# Swapping side chains in a nanobody against a bacterial four helix bundle protein

The target, a bacterial four helix bundle protein: MEKAKRFEDLWIWQQARELVKEVYSDFGPGSSASRDYGFKDRIQRASVSVMNNIAEGFERYSNAELARFLDIAKGSCGEVRRLYYTAEDLNYLSSETADQRRTVAKKISGGIASLATHVRSN

The starting nanobody binder, numbered sequentially rather than by an antibody scheme: EVQLVESGGGLVQPGRSLTLSCAASGFDIGFYSMGWYRQAPGKQRELVAAINPFSTYYADSVKGRFTISRDNAKNSIYLQMNSLRPEDTALYYCARLNYSFSPDAVVWGQGTQVTVSS

Here is the predicted structure of the unmutated complex.
């Protein structure tokens, strides 16, 4: 019988996973930022943190813990969004691509907030 | 328990329209990716359309003719099927999608038959 609750089925986790792939592609080998190791490390770690904290919160026993991890994930999502301004300013990618990535991060952030609100109300 | 119940299938003439509905229970569709699959006789099940609060997806064969939508208040998704063709004939399944959006969904409904013929 399929379980009713798995973090892999949450769309915020699915989209966070896709964002991680895009971040690694945007700043991977052959990219304009390939030699800016500090920037790459910062944004890559932030993007992975979104995925990991959604999943970690979902593994917890209580709604209070789940909401706490969702807050952390939301903060990491905001960091990714902010770092795409830096990437744009340093010409690591086009303004169009940077805007697309920020839009994705904003939507994920909204979804995390929505789940956190739902969890706290129940 | 998690349940998905499809309705709205039937026999229609080519060029006509049909709306499929799927009511979900046991979970809140607003936190998941939901979709419609179809399976024609002798063929493998294929993802037709998917939706979550982030985006929508349509298979190339239905793009421009089918529209997926959701109503979180009724915990339901819909598939509006316009300009139906005989090749749209299939058993249509509502599903909660896994992380890959692959043809292998996690949770399935029982299906509703759509038959397009003269």
């Amino acid at each position: 019988m399929e379980k009713a609750k798995r973090f892999e089925d949450l769309w915020i986790w699915q989209q966070a996973r896709e964002l991680v792939k895009e971040v690694y592609s945007d700043f991977g080998p052959g990219s304009s930022a390939s030699r800016d190791y500090g920037f790459k490390d910062r944004i890559q770690r932030a993007s992975v943190s979104v995925m990991n904290n959604i999943a970690e919160g979902f593994e917890r026993y209580s709604n209070a813990e789940l909401a706490r991890f969702l807050d952390i994930a939301k903060g990491s999502c905001g960091e990714v969004r902010r770092l795409y301004y830096t990437a744009e300013d340093l010409n690591y990618l086009s303004s169009e691509t940077a805007d697309q990535r920020r839009t994705v991060a904003k939507k994920i952030s909204g979804g995390i907030a929505s789940l956190a609100t739902h969890v706290r109300s129940n | 328990e998690v349940q998905l119940v499809e309705s709205g299938g039937g026999l229609v003439q080519p060029g006509r329209s049909l709306t499929l509905s799927c009511a979900a229970s046991g979970f809140d569709i607003g936190f998941y990716s939901m979709g419609w699959y179809r399976q024609a006789p002798g063929k493998q099940r294929e993802l037709v359309a998917a939706i979550n609060p982030f985006s929508t997806y349509y298979a190339d064969s239905v793009k421009g003719r089918f529209t997926i939508s959701r109503d979180n208040a009724k915990n339901s998704i819909y598939l509006q099927m316009n300009s139906l063709r005989p090749e749209d004939t299939a058993l249509y399944y509502c599903a909660r999608l896994n992380y890959s959006f692959s043809p292998d969904a996690v949770v399935w409904g029982q299906g509703t038959q759509v038959t397009v013929s003269s």

Every structure and binding outcome here comes from computation rather than experiment.

## Tyrosine 32 to isoleucine, phenylalanine 54 to glutamine, tyrosine 99 to aspartate

Do these swaps make the nanobody a weaker binder?

Prediction: Yes, far weaker.

Three aromatic rings disappear: binder Tyr32 lies against target Asp9 and Leu10, binder Phe54 against target Trp11, Gln15, Val104 and Lys107, and binder Tyr99 against target Glu8, Trp13, Gln14 and Arg17. The variant cannot be placed reliably, so the starting design remains the parent, the best so far.

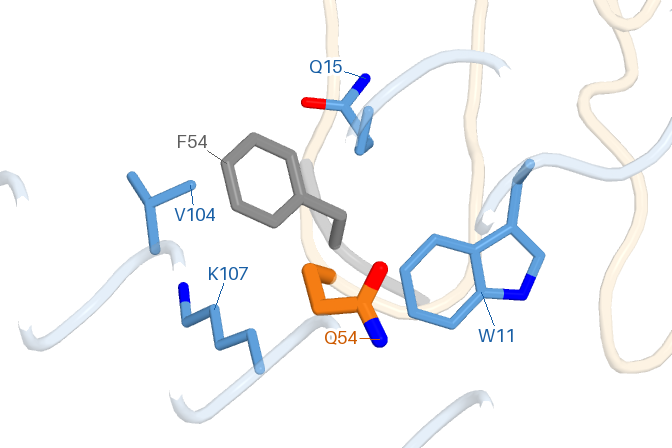
Phenylalanine 54 (old, gray) to glutamine (new, orange), overlaid on the parent's pose, with target Trp11, Gln15, Val104 and Lys107 (blue). In every panel, a dashed line is a polar contact in that particular model; some don't hold up in repeat predictions, and the text doesn't count them.

## Glycine 30 to glutamate, valine 106 to threonine

Should you prioritize this pair when choosing binders to make?

Prediction: Yes; binding rises.

Binder Val106 only grazes the target, whereas Thr106 rests against target Arg6 and Asp9 and hydrogen-bonds to the latter. A hydroxyl plausibly suits this charged patch, though either swap may contribute. Binder position 30 keeps its backbone hydrogen bond to target Trp11. Both swaps carry forward.

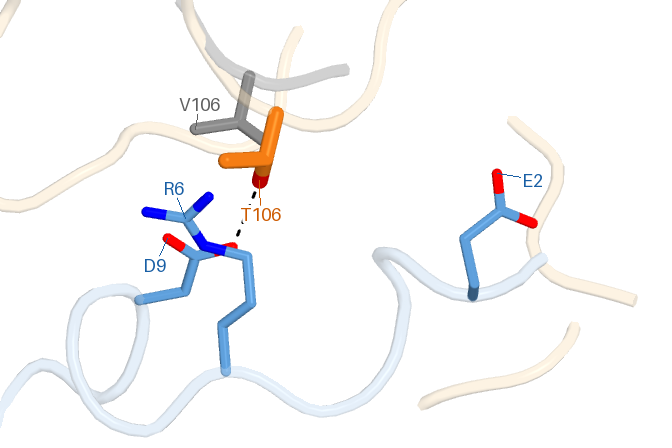
Valine 106 to threonine, with target Glu2, Arg6 and Asp9.

## Aspartate 28 to alanine, serine 33 to asparagine, alanine 105 to glycine

What is this variant's consequence for binding?

Prediction: Enhanced binding.

Binder Asn33 preserves a hydrogen bond to target Gln14, Ala28 gives up one to target His118, and Gly105 brushes target Arg6. Binder Tyr99 trades target Arg17 for Arg6 and adds a backbone hydrogen bond to target Asp9, which loses its salt bridge with binder Arg96. This mixed exchange offers no single explanation. The variant becomes the parent.

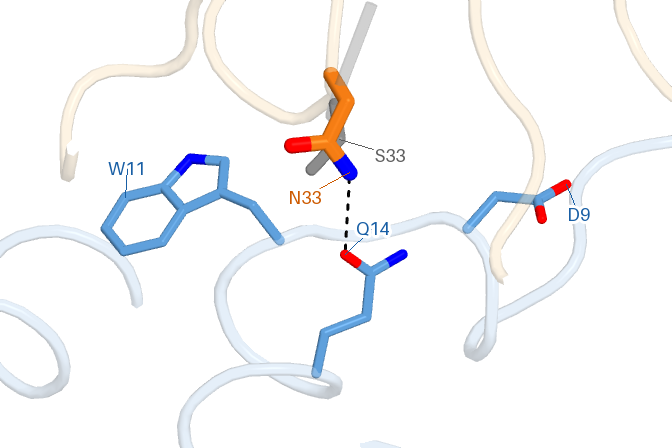
Serine 33 to asparagine, with target Asp9, Trp11 and Gln14.

## Asparagine 33 to aspartate, phenylalanine 54 to tyrosine, arginine 96 to asparagine

Does this trio weaken binding?

Prediction: Yes, greatly.

No dependable complex emerges. Binder Asp33 may put an unwelcome charge beside target Gln14, and Tyr54's hydroxyl may crowd the site around target Trp11. Binder Arg96 hardly reaches target Ala4, but could support the nanobody's loops. The parent stays.

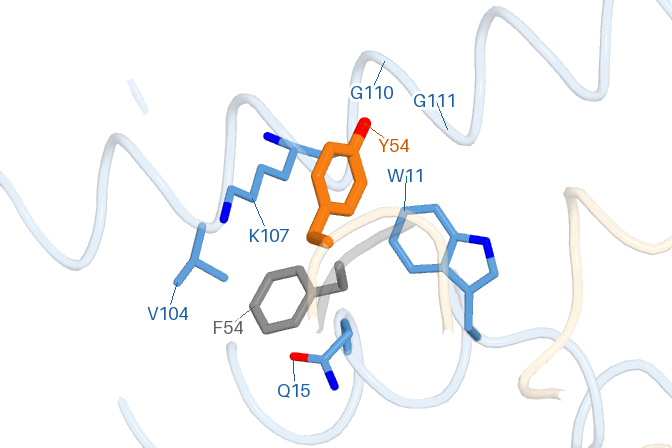
Phenylalanine 54 to tyrosine, overlaid on the parent's pose, with target Trp11, Gln15, Val104 and Lys107.

## Asparagine 98 to alanine, serine 100 to glycine, proline 103 to glutamate

Does this variant deserve priority?

Prediction: Yes; binding improves.

Binder position 98 still only skims target Arg6 and Asp9, while 100 and 103 make no lasting contact before or after. The benefit may come from a reshaped loop: neighboring Tyr99 leaves target Arg6, settles against Trp13 and hydrogen-bonds to Arg17. All three swaps join the parent.

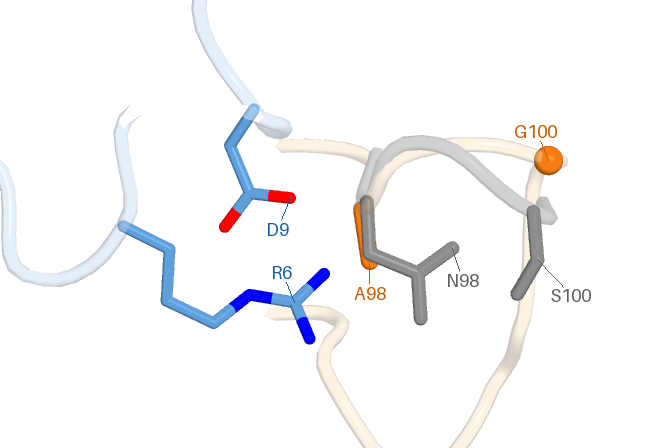
Asparagine 98 to alanine and serine 100 to glycine, with target Arg6 and Asp9.

## Glycine 26 to arginine, tyrosine 32 to leucine, proline 53 to glycine

How would you summarize the effect on binding?

Prediction: Essentially unaltered.

Binder Leu32 keeps target Asp9 but loses Leu10, and Gly53 surrenders most of proline's contact with target Trp11. Binder Arg26 just reaches target Glu2. A new backbone hydrogen bond from binder Phe54 to target Lys107 may offset the losses. The swaps are not kept.

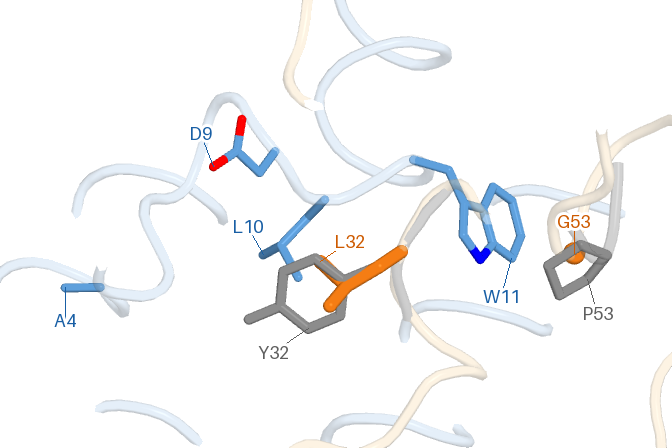
Tyrosine 32 to leucine and proline 53 to glycine, with target Asp9, Leu10 and Trp11.

## Phenylalanine 31 to tyrosine, tyrosine 32 to phenylalanine, phenylalanine 54 to leucine

Is this variant a weaker binder than the parent?

Prediction: Yes, much weaker.

Binder Tyr31 retains contact with target Trp11, Ser114, Leu115 and His118, even adding hydrogen bonds to Ser114. Binder Phe32 keeps its partners, while Leu54 loses target Val104. That gap, or the cost of stripping water from the new hydroxyl, may outweigh the added bonds. The parent stands.

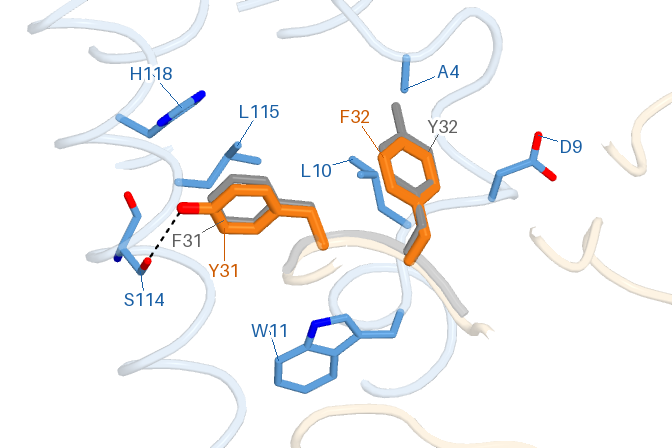
Phenylalanine 31 to tyrosine and tyrosine 32 to phenylalanine, with target Asp9, Leu10, Ser114 and His118.

## Glutamate 30 to alanine, phenylalanine 31 to tryptophan, alanine 98 to valine

Should you favor these swaps?

Prediction: No; binding falls sharply.

The variant has no trustworthy placement. Binder Ala30 cannot supply the side-chain hydrogen bond that Glu30 now makes to target Ser114, and Trp31 may be too bulky beside target Leu115 and His118. Binder Val98 could also disturb its loop.

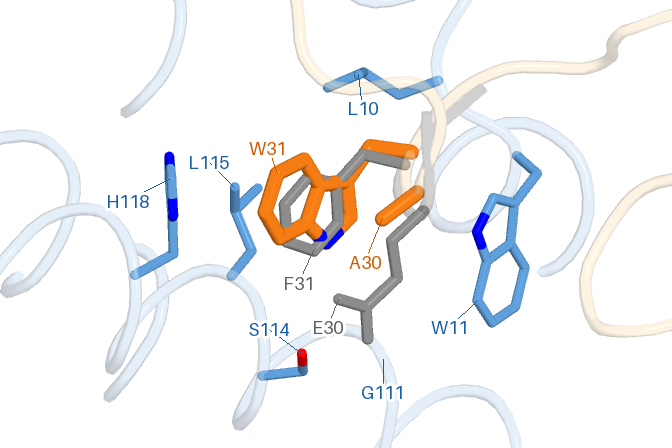
Phenylalanine 31 to tryptophan and glutamate 30 to alanine, with target Trp11, Ser114, Leu115 and His118.

## Alanine 28 to threonine, asparagine 52 to tyrosine

What does this pair do to binding?

Prediction: It reduces binding.

Binder Thr28 turns a faint touch on target His118 into packing and a hydrogen bond, but Tyr52 loses asparagine's contact with target Trp11. The loss at Trp11 seems to matter more, and neither swap is kept.

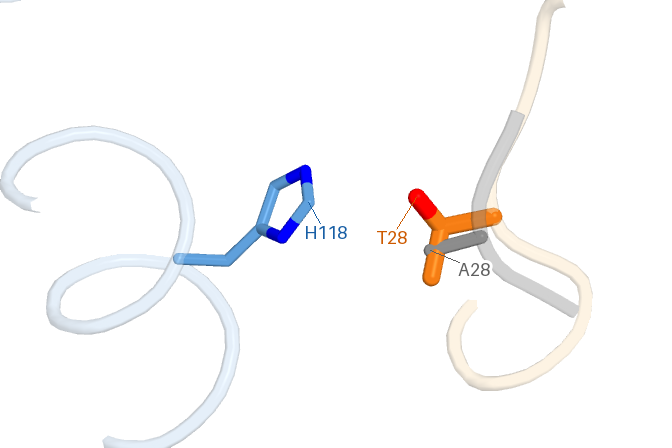
Alanine 28 to threonine, with target His118.

## Glutamate 30 to threonine, phenylalanine 31 to tyrosine, tyrosine 32 to lysine

Do these neighboring swaps weaken the binder?

Prediction: Yes, severely.

In the parent, this stretch makes two backbone hydrogen bonds to target Trp11 and covers target Asp9 and Leu10. Changing all three side chains may unsettle it, although the variant's position is too uncertain to tell.

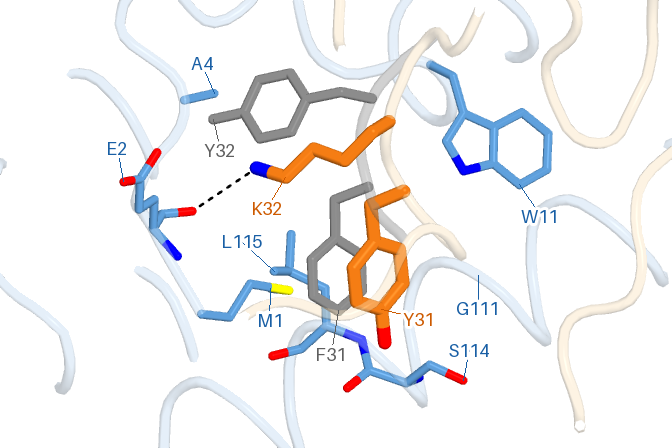
Phenylalanine 31 to tyrosine and tyrosine 32 to lysine, with target Glu2, Trp11, Ser114 and Leu115.

## Proline 53 to leucine, alanine 98 to leucine, tyrosine 99 to glycine

Is this variant one to prioritize?

Prediction: No; binding drops steeply.

Binder Gly99 has no side chain to lay against target Glu8, Trp13 and Gln14, and the leucines add bulk near target Trp11 and Asp9. Either could explain why no convincing complex forms.

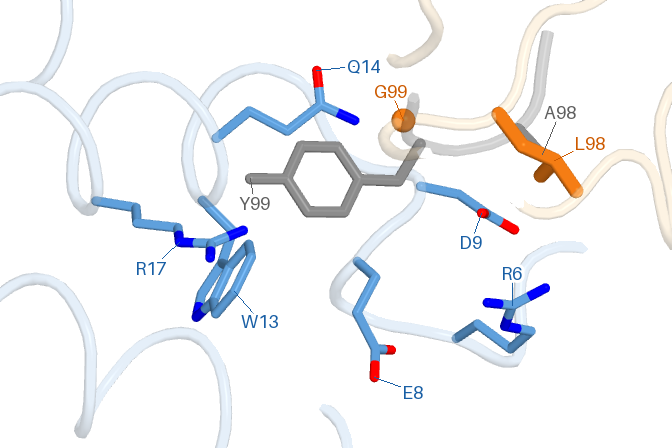
Tyrosine 99 to glycine and alanine 98 to leucine, with target Glu8, Asp9, Trp13 and Arg17.

## Glutamate 30 to phenylalanine, phenylalanine 31 to tyrosine, tyrosine 32 to tryptophan

How does binding respond to these swaps?

Prediction: It is greatly reduced.

All three side chains grow, and binder Phe30 cannot replace glutamate's hydrogen bond to target Ser114. Crowding near target Leu10 and Trp11 is plausible, but there is no reliable structure to check.

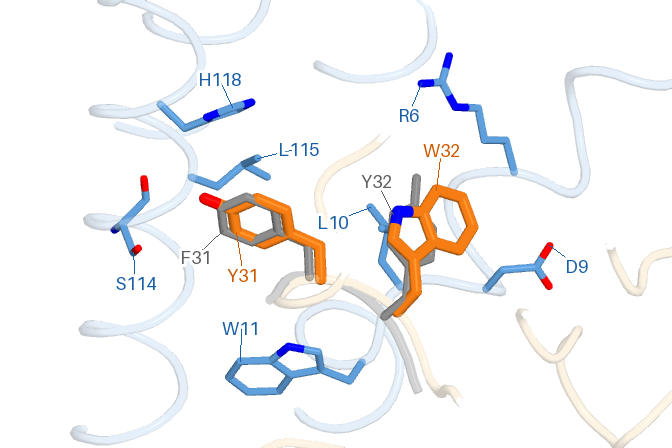
Phenylalanine 31 to tyrosine and tyrosine 32 to tryptophan, with target Asp9, Leu10, Trp11 and Ser114.

## Phenylalanine 31 to serine, tyrosine 32 to valine, tyrosine 99 to methionine

Does this combination loosen the nanobody's hold?

Prediction: Yes, by a wide margin.

The binder loses the rings that meet target Leu115, Leu10 and Trp13, respectively. Smaller side chains probably cannot cover those surfaces, and the variant finds no settled position.

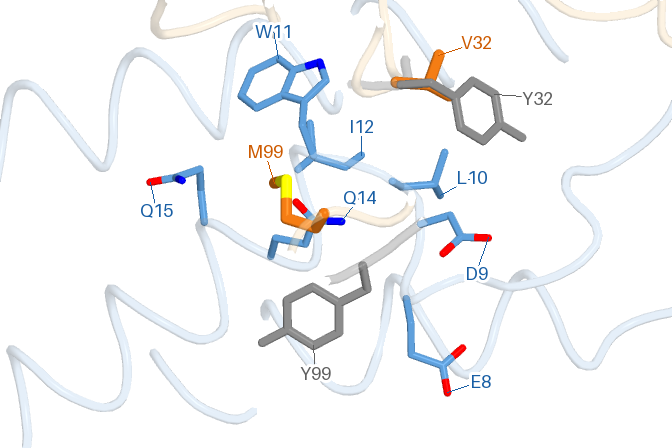
Tyrosine 99 to methionine and tyrosine 32 to valine, overlaid on the parent's pose, with target Glu8, Asp9, Leu10 and Gln14.

## Alanine 28 to threonine, tyrosine 99 to arginine

Should you choose this variant over the parent?

Prediction: No; binding falls.

Binder Thr28 again gains contact with target His118. Binder Arg99 keeps target Glu8 and the backbone bond to Asp9, but loses Trp13, Gln14 and Arg17. A flexible, positive side chain likely substitutes poorly for a ring beside that target arginine.

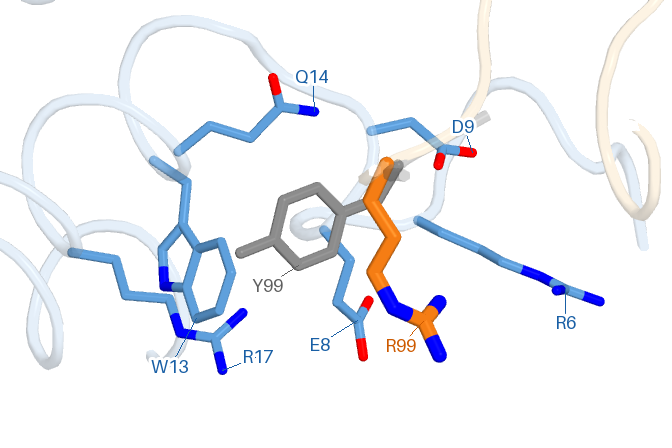
Tyrosine 99 to arginine, with target Glu8, Asp9, Trp13, Gln14 and Arg17.

## Asparagine 33 to isoleucine, phenylalanine 54 to isoleucine, tyrosine 99 to tryptophan

What is the binding consequence here?

Prediction: Much reduced binding.

Binder Ile33 forfeits the hydrogen bond to target Gln14, and Ile54 misses target Val104. Binder Trp99 loses target Trp13 and touches Arg17 without tyrosine's hydrogen bond. Hydrophobic bulk apparently cannot replace matched shape and polarity.

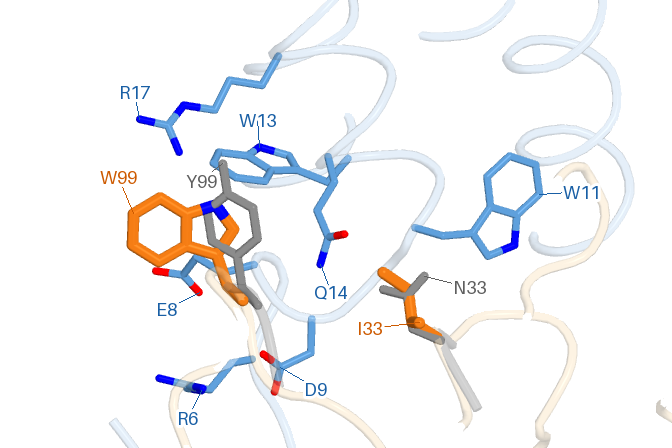
Tyrosine 99 to tryptophan and asparagine 33 to isoleucine, with target Trp13, Gln14 and Arg17.

## Asparagine 52 to methionine, phenylalanine 54 to serine

Does this pair make a weaker binder?

Prediction: Yes, weaker.

Both positions let go of target Trp11, with binder Ser54 merely grazing target Lys107. Binder Glu30 also loses its bond to target Ser114. A new hydrogen bond from binder Arg96 to the backbone of target Ala4 appears insufficient to compensate.

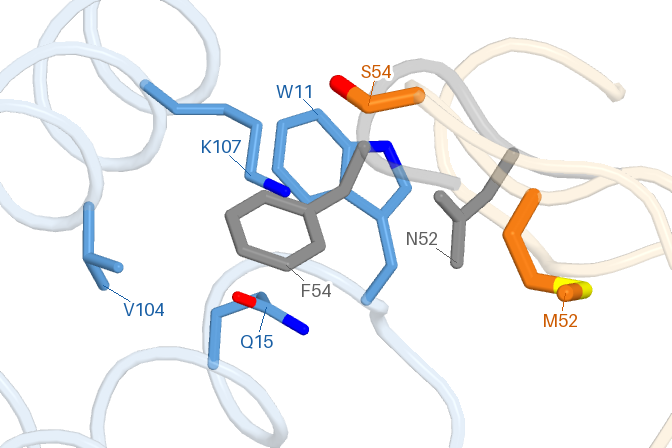
Phenylalanine 54 to serine and asparagine 52 to methionine, with target Trp11, Gln15, Val104 and Lys107.

## What this target wants from a binder

The best design overall: EVQLVESGGGLVQPGRSLTLSCAASGFAIEFYNMGWYRQAPGKQRELVAAINPFSTYYADSVKGRFTISRDNAKNSIYLQMNSLRPEDTALYYCARLAYGFSEDGTVWGQGTQVTVSS

It carries Ala28, Glu30, Asn33, Ala98, Gly100, Glu103, Gly105 and Thr106. Its interface is confidently modelled, and it is predicted to bind far better than the start.

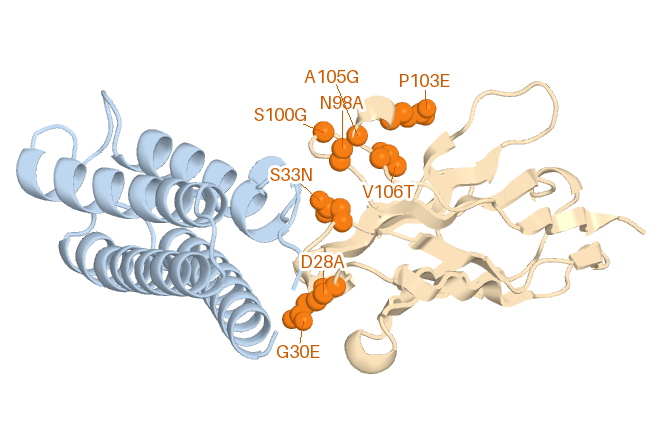
The final complex, with the target pale blue, the binder pale orange and side chains differing from the start as orange spheres.

The predictions favor keeping the binder's central rings while adjusting their surroundings. Phe31 lies against target Ser114, Leu115 and His118. Binder Phe54 spans target Trp11, Gln15, Val104 and Lys107. Binder Tyr99 combines packing against target Glu8, Trp13 and Gln14 with hydrogen bonds to Asp9 and Arg17. Every variant replacing one of these rings fares worse, although no swap is tested alone.

They also favor enclosing target Trp11 with the backbone of binder positions 30 and 31 and the compact Asn52 and Pro53. Polar side chains suit binder positions 30 and 33, facing target Ser114 and Gln14. Binder Tyr32 covers target Asp9 and Leu10, though leucine there and glycine at 53 are tolerated in one combination.

The predictions discourage stripping or enlarging the central rings, adding bulk at binder position 52, and gaining a peripheral hydrogen bond at the expense of packing around target Trp11.